How does a small helical protein grip a surface that is charged in one place and oily in the next? The target here, a 4'-phosphopantetheinyl transferase superfamily protein from Clostridia, presents arginines, lysines and acids alongside aromatic rings. A binder must displace water from this mixture and repay the cost with well-placed contacts.

Target sequence: MKLYISDIRGLFDLPGIELLDKSRRNRVYRYRRLEDQARCLTAGLMLRCVFGEDGASCMTESQFGKPILPNGPCFNLSHSGNKVVLLADERSVGVDVEFITPYSQSVAKKVFTAVEQNWLRCQATDEAFFRLWTGKESIMKALGLGFHLPPESFEICPDAGIPNIVGGQSWYLHWLALDHHIICTAAEHPGEPTMPILLSRNELLQK

Starting binder, 79 residues: NDRRDRYIDIFSDIARDYGIDIYDNSNSIILYLHLYVLLDAFDDDDEDGFRDSARILLDLYQDGLNDPDEFIDVFERMR

The predicted pose of the binder on its target:
């Protein structure tokens, strides 16, 4: 399992847009906010860097829209704030990154189980809210059921190395805090977290 | 449940028409809240109302309506 991380700072002039396939270029320009465009661009450059130009251009989608490589590893993307993350493995994976902001109690009441809400109340930090959310989101993204799996319909343990049984499968969660972001990885195996691979602007822009 | 799944599919299709992708998008919390508010507000036989409200809210989301409390307030005023 490999975790790749990039930062969008210094990419707001959308460098390397010509390196992307037509589909990804169109998606970049459909975003209305520059930060979203930069994150989408960076995700495309990461896919190219990690899977090669042919791999990135051959993606298809699962039943509920999860992007897949028909002849490549399982992977998942996420971006938030200044970070874009890519998780790759031979088995199903999910990843979620969130920039830590003040959390909403009204959101927590709607999307977390009673047990999760109690744990959050005891921790009482913004990081704790996003630890729960990234844990739930990473499992949801690994299962690939889109909006058909409600976040409140299952419960997670916010401790690493504990199997979470969701969708008839065991999911192992690991967290990384980095530069005011929290990242959760979900995998089908109880492996230790790997050291993240940081991809620089120069690495992203290689031809 | 079949109608609920159909409304979820409709919401997902409209979101994708706006270029929103939950496997590539940082704002998935707000999108789940949009969906749940809409599912709670529309009866099984009001598909047109659901579509119209989803388009309005997802268009506002793309214009920067991503504060959960502001979103709920806007939807309450639309009723």

All structures and binding effects here are computed; none is measured. Each design makes substitutions in the binder and is compared with the baseline, the best design so far.

## Design 1

Problem: Will Y32F+P68A let the binder engage the target more strongly?

Solution: No, about as strongly, by prediction, so the baseline stays. In helix 2, F32 meets the same target residues as the tyrosine: W133, M140, F147 and P151. This suggests that the ring matters more than the hydroxyl. In helix 4, A68 only grazes the target's V107, where proline rested.

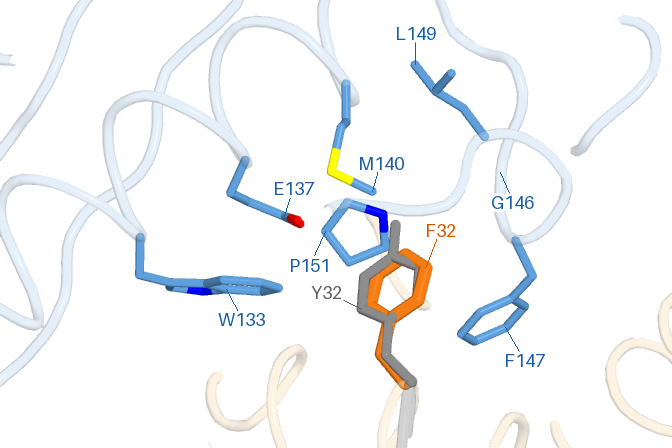
Y32F beside target W133, M140, F147 and P151, with the old side chain gray, the new one orange and target residues blue. Only one of the repeated predictions is pictured each time, with dashes for its possible hydrogen bonds; only those that persist from model to model count as bonds in the text.

## Design 2

Problem: Is S28G+D59E deleterious to binding?

Solution: No, it is predicted to be neutral, and the baseline stays. G28 in helix 2 gives up a hydrogen bond to target E137, and E59 in helix 3 loses the salt bridge to target R32. New backbone hydrogen bonds from the binder's Y23 may compensate.

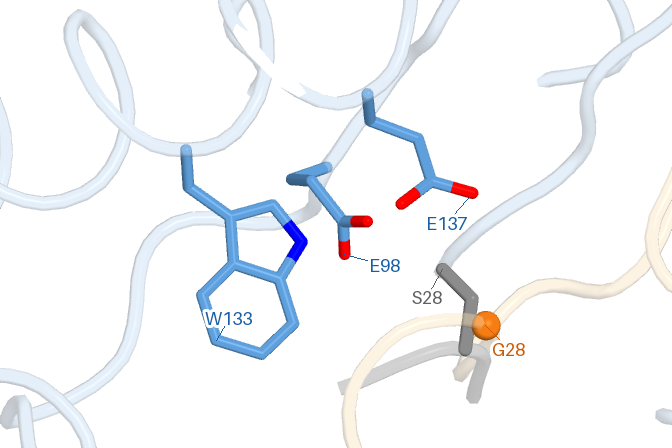
S28G near target E98, W133 and E137.

## Design 3

Problem: Would the Y23H+S28H+L31R variant be preferred over the baseline?

Solution: No, the baseline is predicted to bind better. The binder's loop residue Y23 lies along target G65, K66, P67 and K141 and hydrogen bonds to the backbone of G144 and G146. The smaller histidine reaches only F64 and G65. In helix 2, H28 trades its bond to target E137 for contacts with E98, F130 and W133, while R31 pairs with E137. The whole binder shifts, so blame is hard to assign.

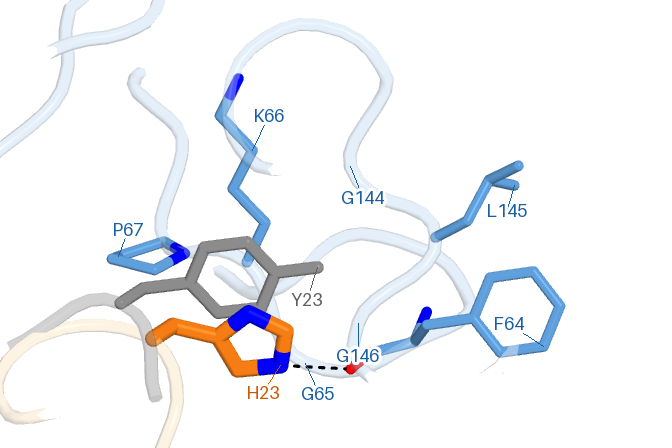
Y23H among target F64 to P67 and G144 to G146.

## Design 4

Problem: If the binder carried R16K+D24E, would its binding get stronger?

Solution: Yes, it is expected to get stronger, and this becomes the baseline. K16 in helix 1 preserves the salt bridge to target E61. In the loop, E24 keeps aspartate's salt bridges to target R24 and R27, and also nestles against L77 and H79. Its extra methylene plausibly improves the fit, though neither substitution is tried alone.

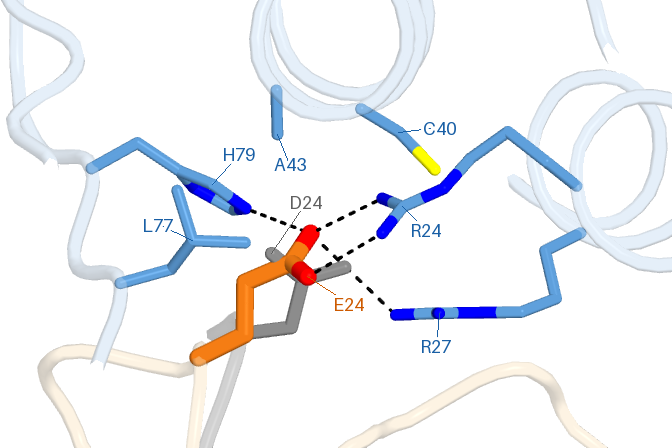
D24E with target R24, R27, L77 and H79.

## Design 5

Problem: Does D5A+Y23F+N25D tend to improve or spoil binding?

Solution: It tends to improve it in the model, and all three are carried forward. In the loop, F23 gives up tyrosine's hydrogen bonds to the target backbone but stays between F64 and G144, adding contact with L145. D25 hydrogen bonds to target Y31 and touches H79, where asparagine made little contact. A5 in helix 1 loses a hydrogen bond to target H148. The loop's new contacts may outweigh these losses.

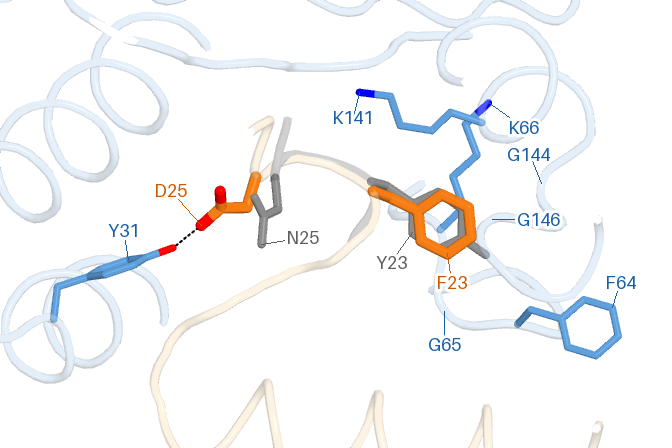
Y23F and N25D near target Y31, F64, K66, K141 and G144.

## Design 6

Problem: Does E24A+Y36F help or hurt?

Solution: It hurts predicted binding, so the baseline stays. A24 keeps its backbone bonding to target H79 but cannot form salt bridges with R24 and R27. F36 in helix 2 leans on target K110 just as tyrosine did, which makes the missing charge the likelier cause.

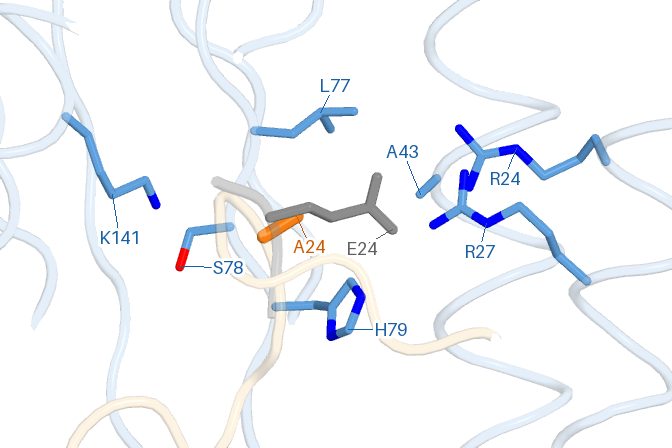
E24A with target R24, R27, L77 and H79.

## Design 7

Problem: Will G19V+L33D let the binder engage the target more strongly?

Solution: No, far less strongly, the model predicts, and both are dropped. The loop's G19 makes backbone hydrogen bonds to target R27 and Y31. Valine replaces them with side-chain contacts to R30 and Y31, perhaps because it cannot adopt glycine's backbone shape. In helix 2, D33 gains a salt bridge to target K110 but loses leucine's nonpolar contact with V107. A new ion pair is no guarantee of a gain.

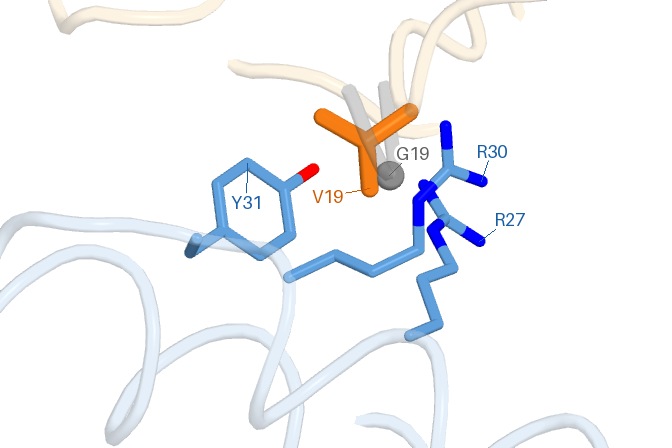
G19V beside target R27, R30 and Y31.

## Design 8

Problem: Is L35I+E76R deleterious to binding?

Solution: No, it is predicted to be advantageous, and it becomes the baseline. I35 in helix 2 sits against target F147, as leucine did. Position 76 in helix 4 has no lasting target contact with either side chain. Elsewhere, the binder's R4 gains a hydrogen bond to the backbone of target F147, and its D69 gains one to S104. Contacts at the substituted positions do not explain the gain.

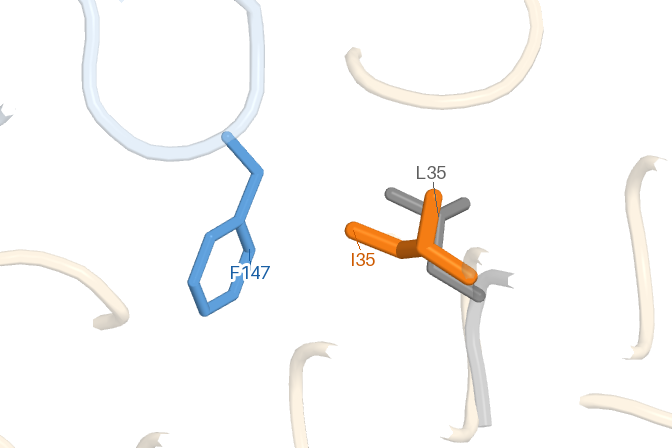
L35I beside target F147.

## Design 9

Problem: Would the I22P+I29P variant be preferred over the baseline?

Solution: No, the prediction favors the baseline. P22 in the loop still touches target F147 and adds G146. In helix 2, I29 rests on target F129, F130 and W133; proline loses F130 but reaches V107 and V111. Since plenty of contact remains, the cost may lie in the backbone, where proline restricts rotation and lacks an amide hydrogen.

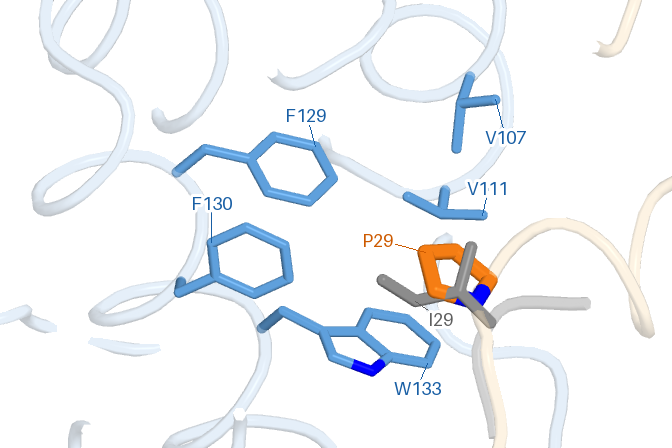
I29P among target V107, V111, F129, F130 and W133.

## Design 10

Problem: If the binder carried I29P+V37E, would its binding get stronger?

Solution: No, it is expected to weaken sharply, and the baseline stays. P29 again trades target F130 for V107 and V111. Position 37, also in helix 2, has no persistent target contact before or after. A charge there may disturb the binder's own packing, adding to any strain from proline.

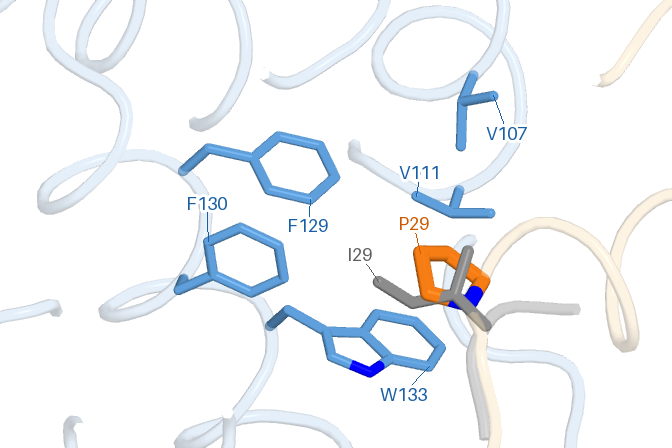
I29P with target V107, V111, F129, F130 and W133.

## Design 11

Problem: Does D9S+I29P+D63S tend to improve or spoil binding?

Solution: It tends to spoil it badly in the model, so none is kept. S9 in helix 1 loses the hydrogen bond to target H148, and S63 in helix 3 reduces a salt bridge with target R32 to a hydrogen bond. P29 retains all of isoleucine's aromatic partners this time, so touching them is evidently not enough to rescue this combination.

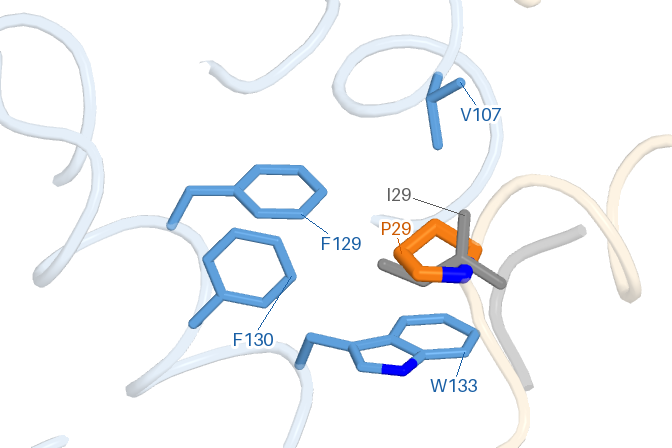
I29P near target V107, F129, F130 and W133.

## Design 12

Problem: Does I22P+I30E help or hurt?

Solution: It hurts predicted binding greatly, and the baseline stays. P22 again lies against target G146 and F147, while position 30 in helix 2 makes no regular target contact with either residue. The binder's R4 and I20 lose contacts, but the local changes explain little. Replacing isoleucine with an acid may unsettle the fold.

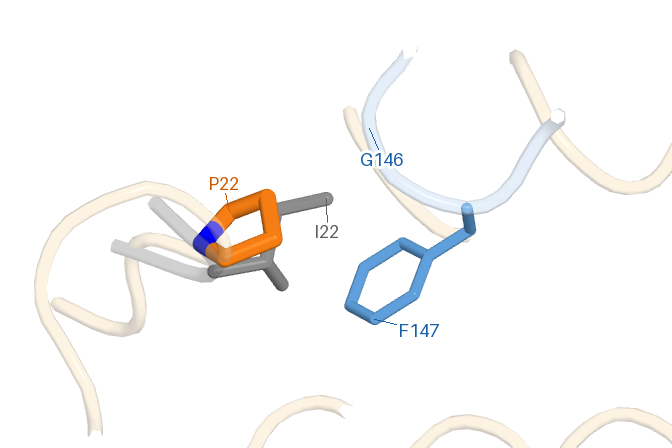
I22P beside target G146 and F147.

## Design 13

Problem: Will K16A+Y18F+E24F let the binder engage the target more strongly?

Solution: No, less strongly, by prediction, and all three are dropped. In helix 1, A16 loses the salt bridge to target E61, while position 18 stays at the fringe of the interface. F24 still touches target L77 but cannot pair with R24 and R27. Nonpolar bulk seems a poor replacement for charge, although the loss at position 16 may contribute.

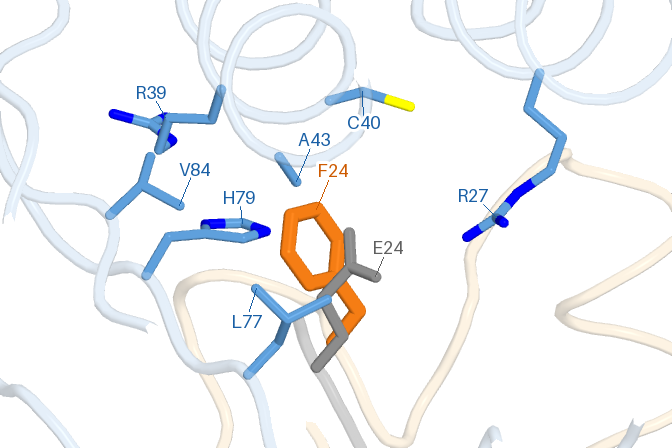
E24F near target R27, R39, L77 and H79.

## Design 14

Problem: Is I29P+I30E deleterious to binding?

Solution: Yes, it is predicted to be severely deleterious, so the baseline stays. P29 exchanges target F130 for V107, and E30 now also meets V107, a nonpolar partner that offers its charge nothing. Both substitutions could destabilize this stretch of helix 2.

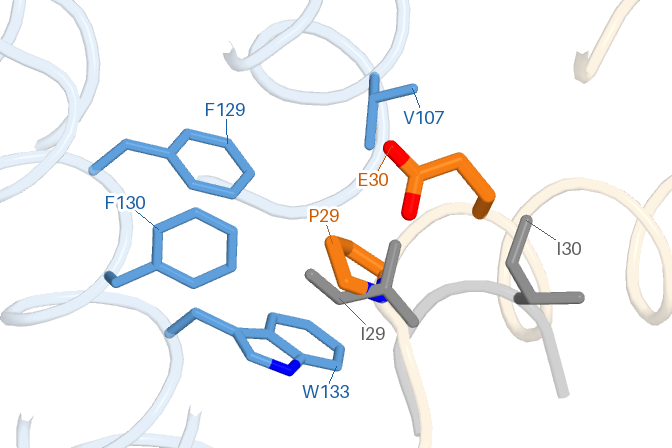
I29P and I30E with target V107, F129, F130 and W133.

## Design 15

Problem: Would the I29P+S53I variant be preferred over the baseline?

Solution: No, the baseline is predicted to bind far better. P29 keeps only target W133, losing F129 and F130. Position 53 in helix 3 stays clear of the target with either side chain. Proline at 29 is never tried alone, but its presence in several weaker designs makes it the leading suspect.

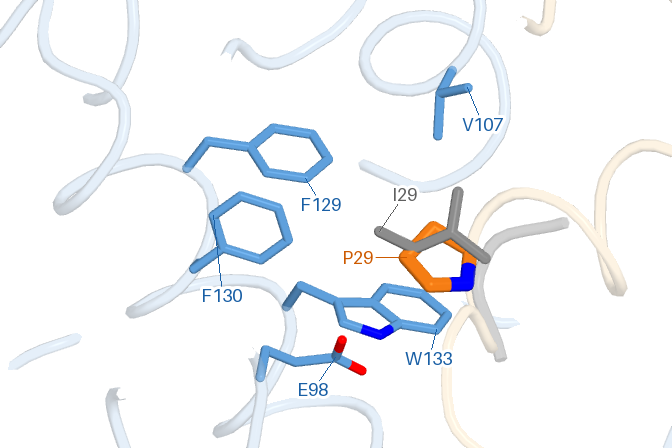
I29P near target F129, F130 and W133.

## Design 16

Problem: If the binder carried D9E+E24Q, would its binding get stronger?

Solution: No, it is expected to weaken greatly, and the baseline stays. Q24 has nearly glutamate's shape and hydrogen bonds to target R24 and R27, but it is neutral, so the salt bridges vanish. E9 keeps its charge yet loses the hydrogen bond to target H148, perhaps because it is too long. Either loss, or both, could be responsible.

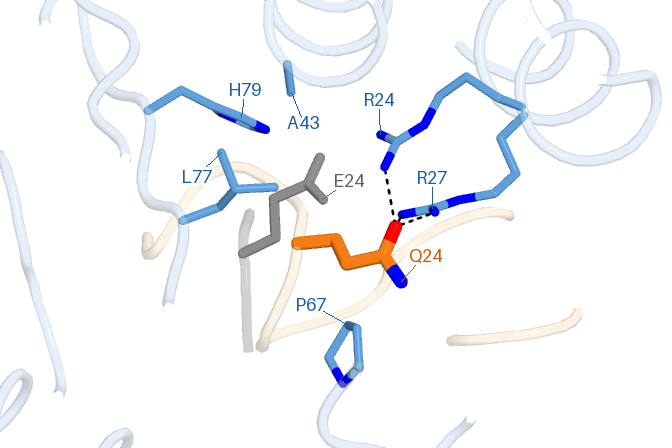
E24Q with target R24, R27, P67 and H79.

## What this target wants

The best binder is design 8, which carries D5A+R16K+Y23F+D24E+N25D+L35I+E76R. It is predicted to bind far better than the start, with a confidently modelled interface.

Final sequence: NDRRARYIDIFSDIAKDYGIDIFEDSNSIILYLHIYVLLDAFDDDDEDGFRDSARILLDLYQDGLNDPDEFIDVFRRMR

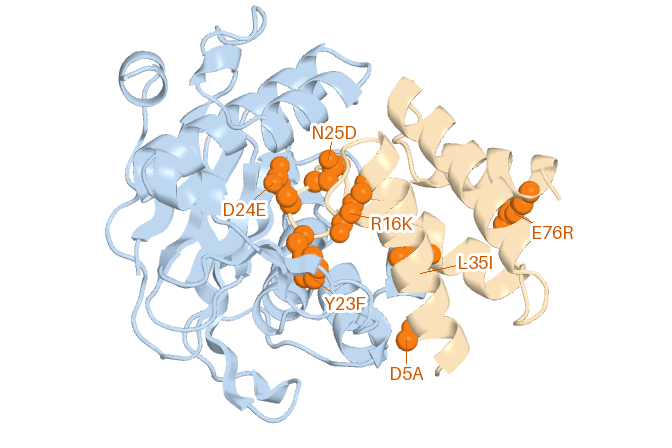
The final complex, with the target pale blue, the binder pale orange and side chains that differ from the start as orange spheres.

The predictions favor a binder loop that matches the target's chemistry closely: glycine at 19, an aromatic ring at 23 between target F64 and G144, glutamate at 24 facing target R24 and R27, and aspartate at 25 beside Y31 and H79. Every design that removes the charge at 24 fares worse.

They also favor nonpolar side chains against the target's rings, with isoleucine at 29 on F129, F130 and W133, and the binder's I8, I22, L31, I35 and an aromatic at 32 around F147. At the edges, the best design pairs its D9 with target H148, K16 with E61, and D59 and D63 with R32, though the bridge at 59 appears dispensable.

The predictions argue against proline at 22 or 29, a bulkier residue at 19, and acids replacing the nonpolar residues at 30, 33 and 37. Because substitutions always come in groups, these preferences are inferences, firmest where they recur across designs.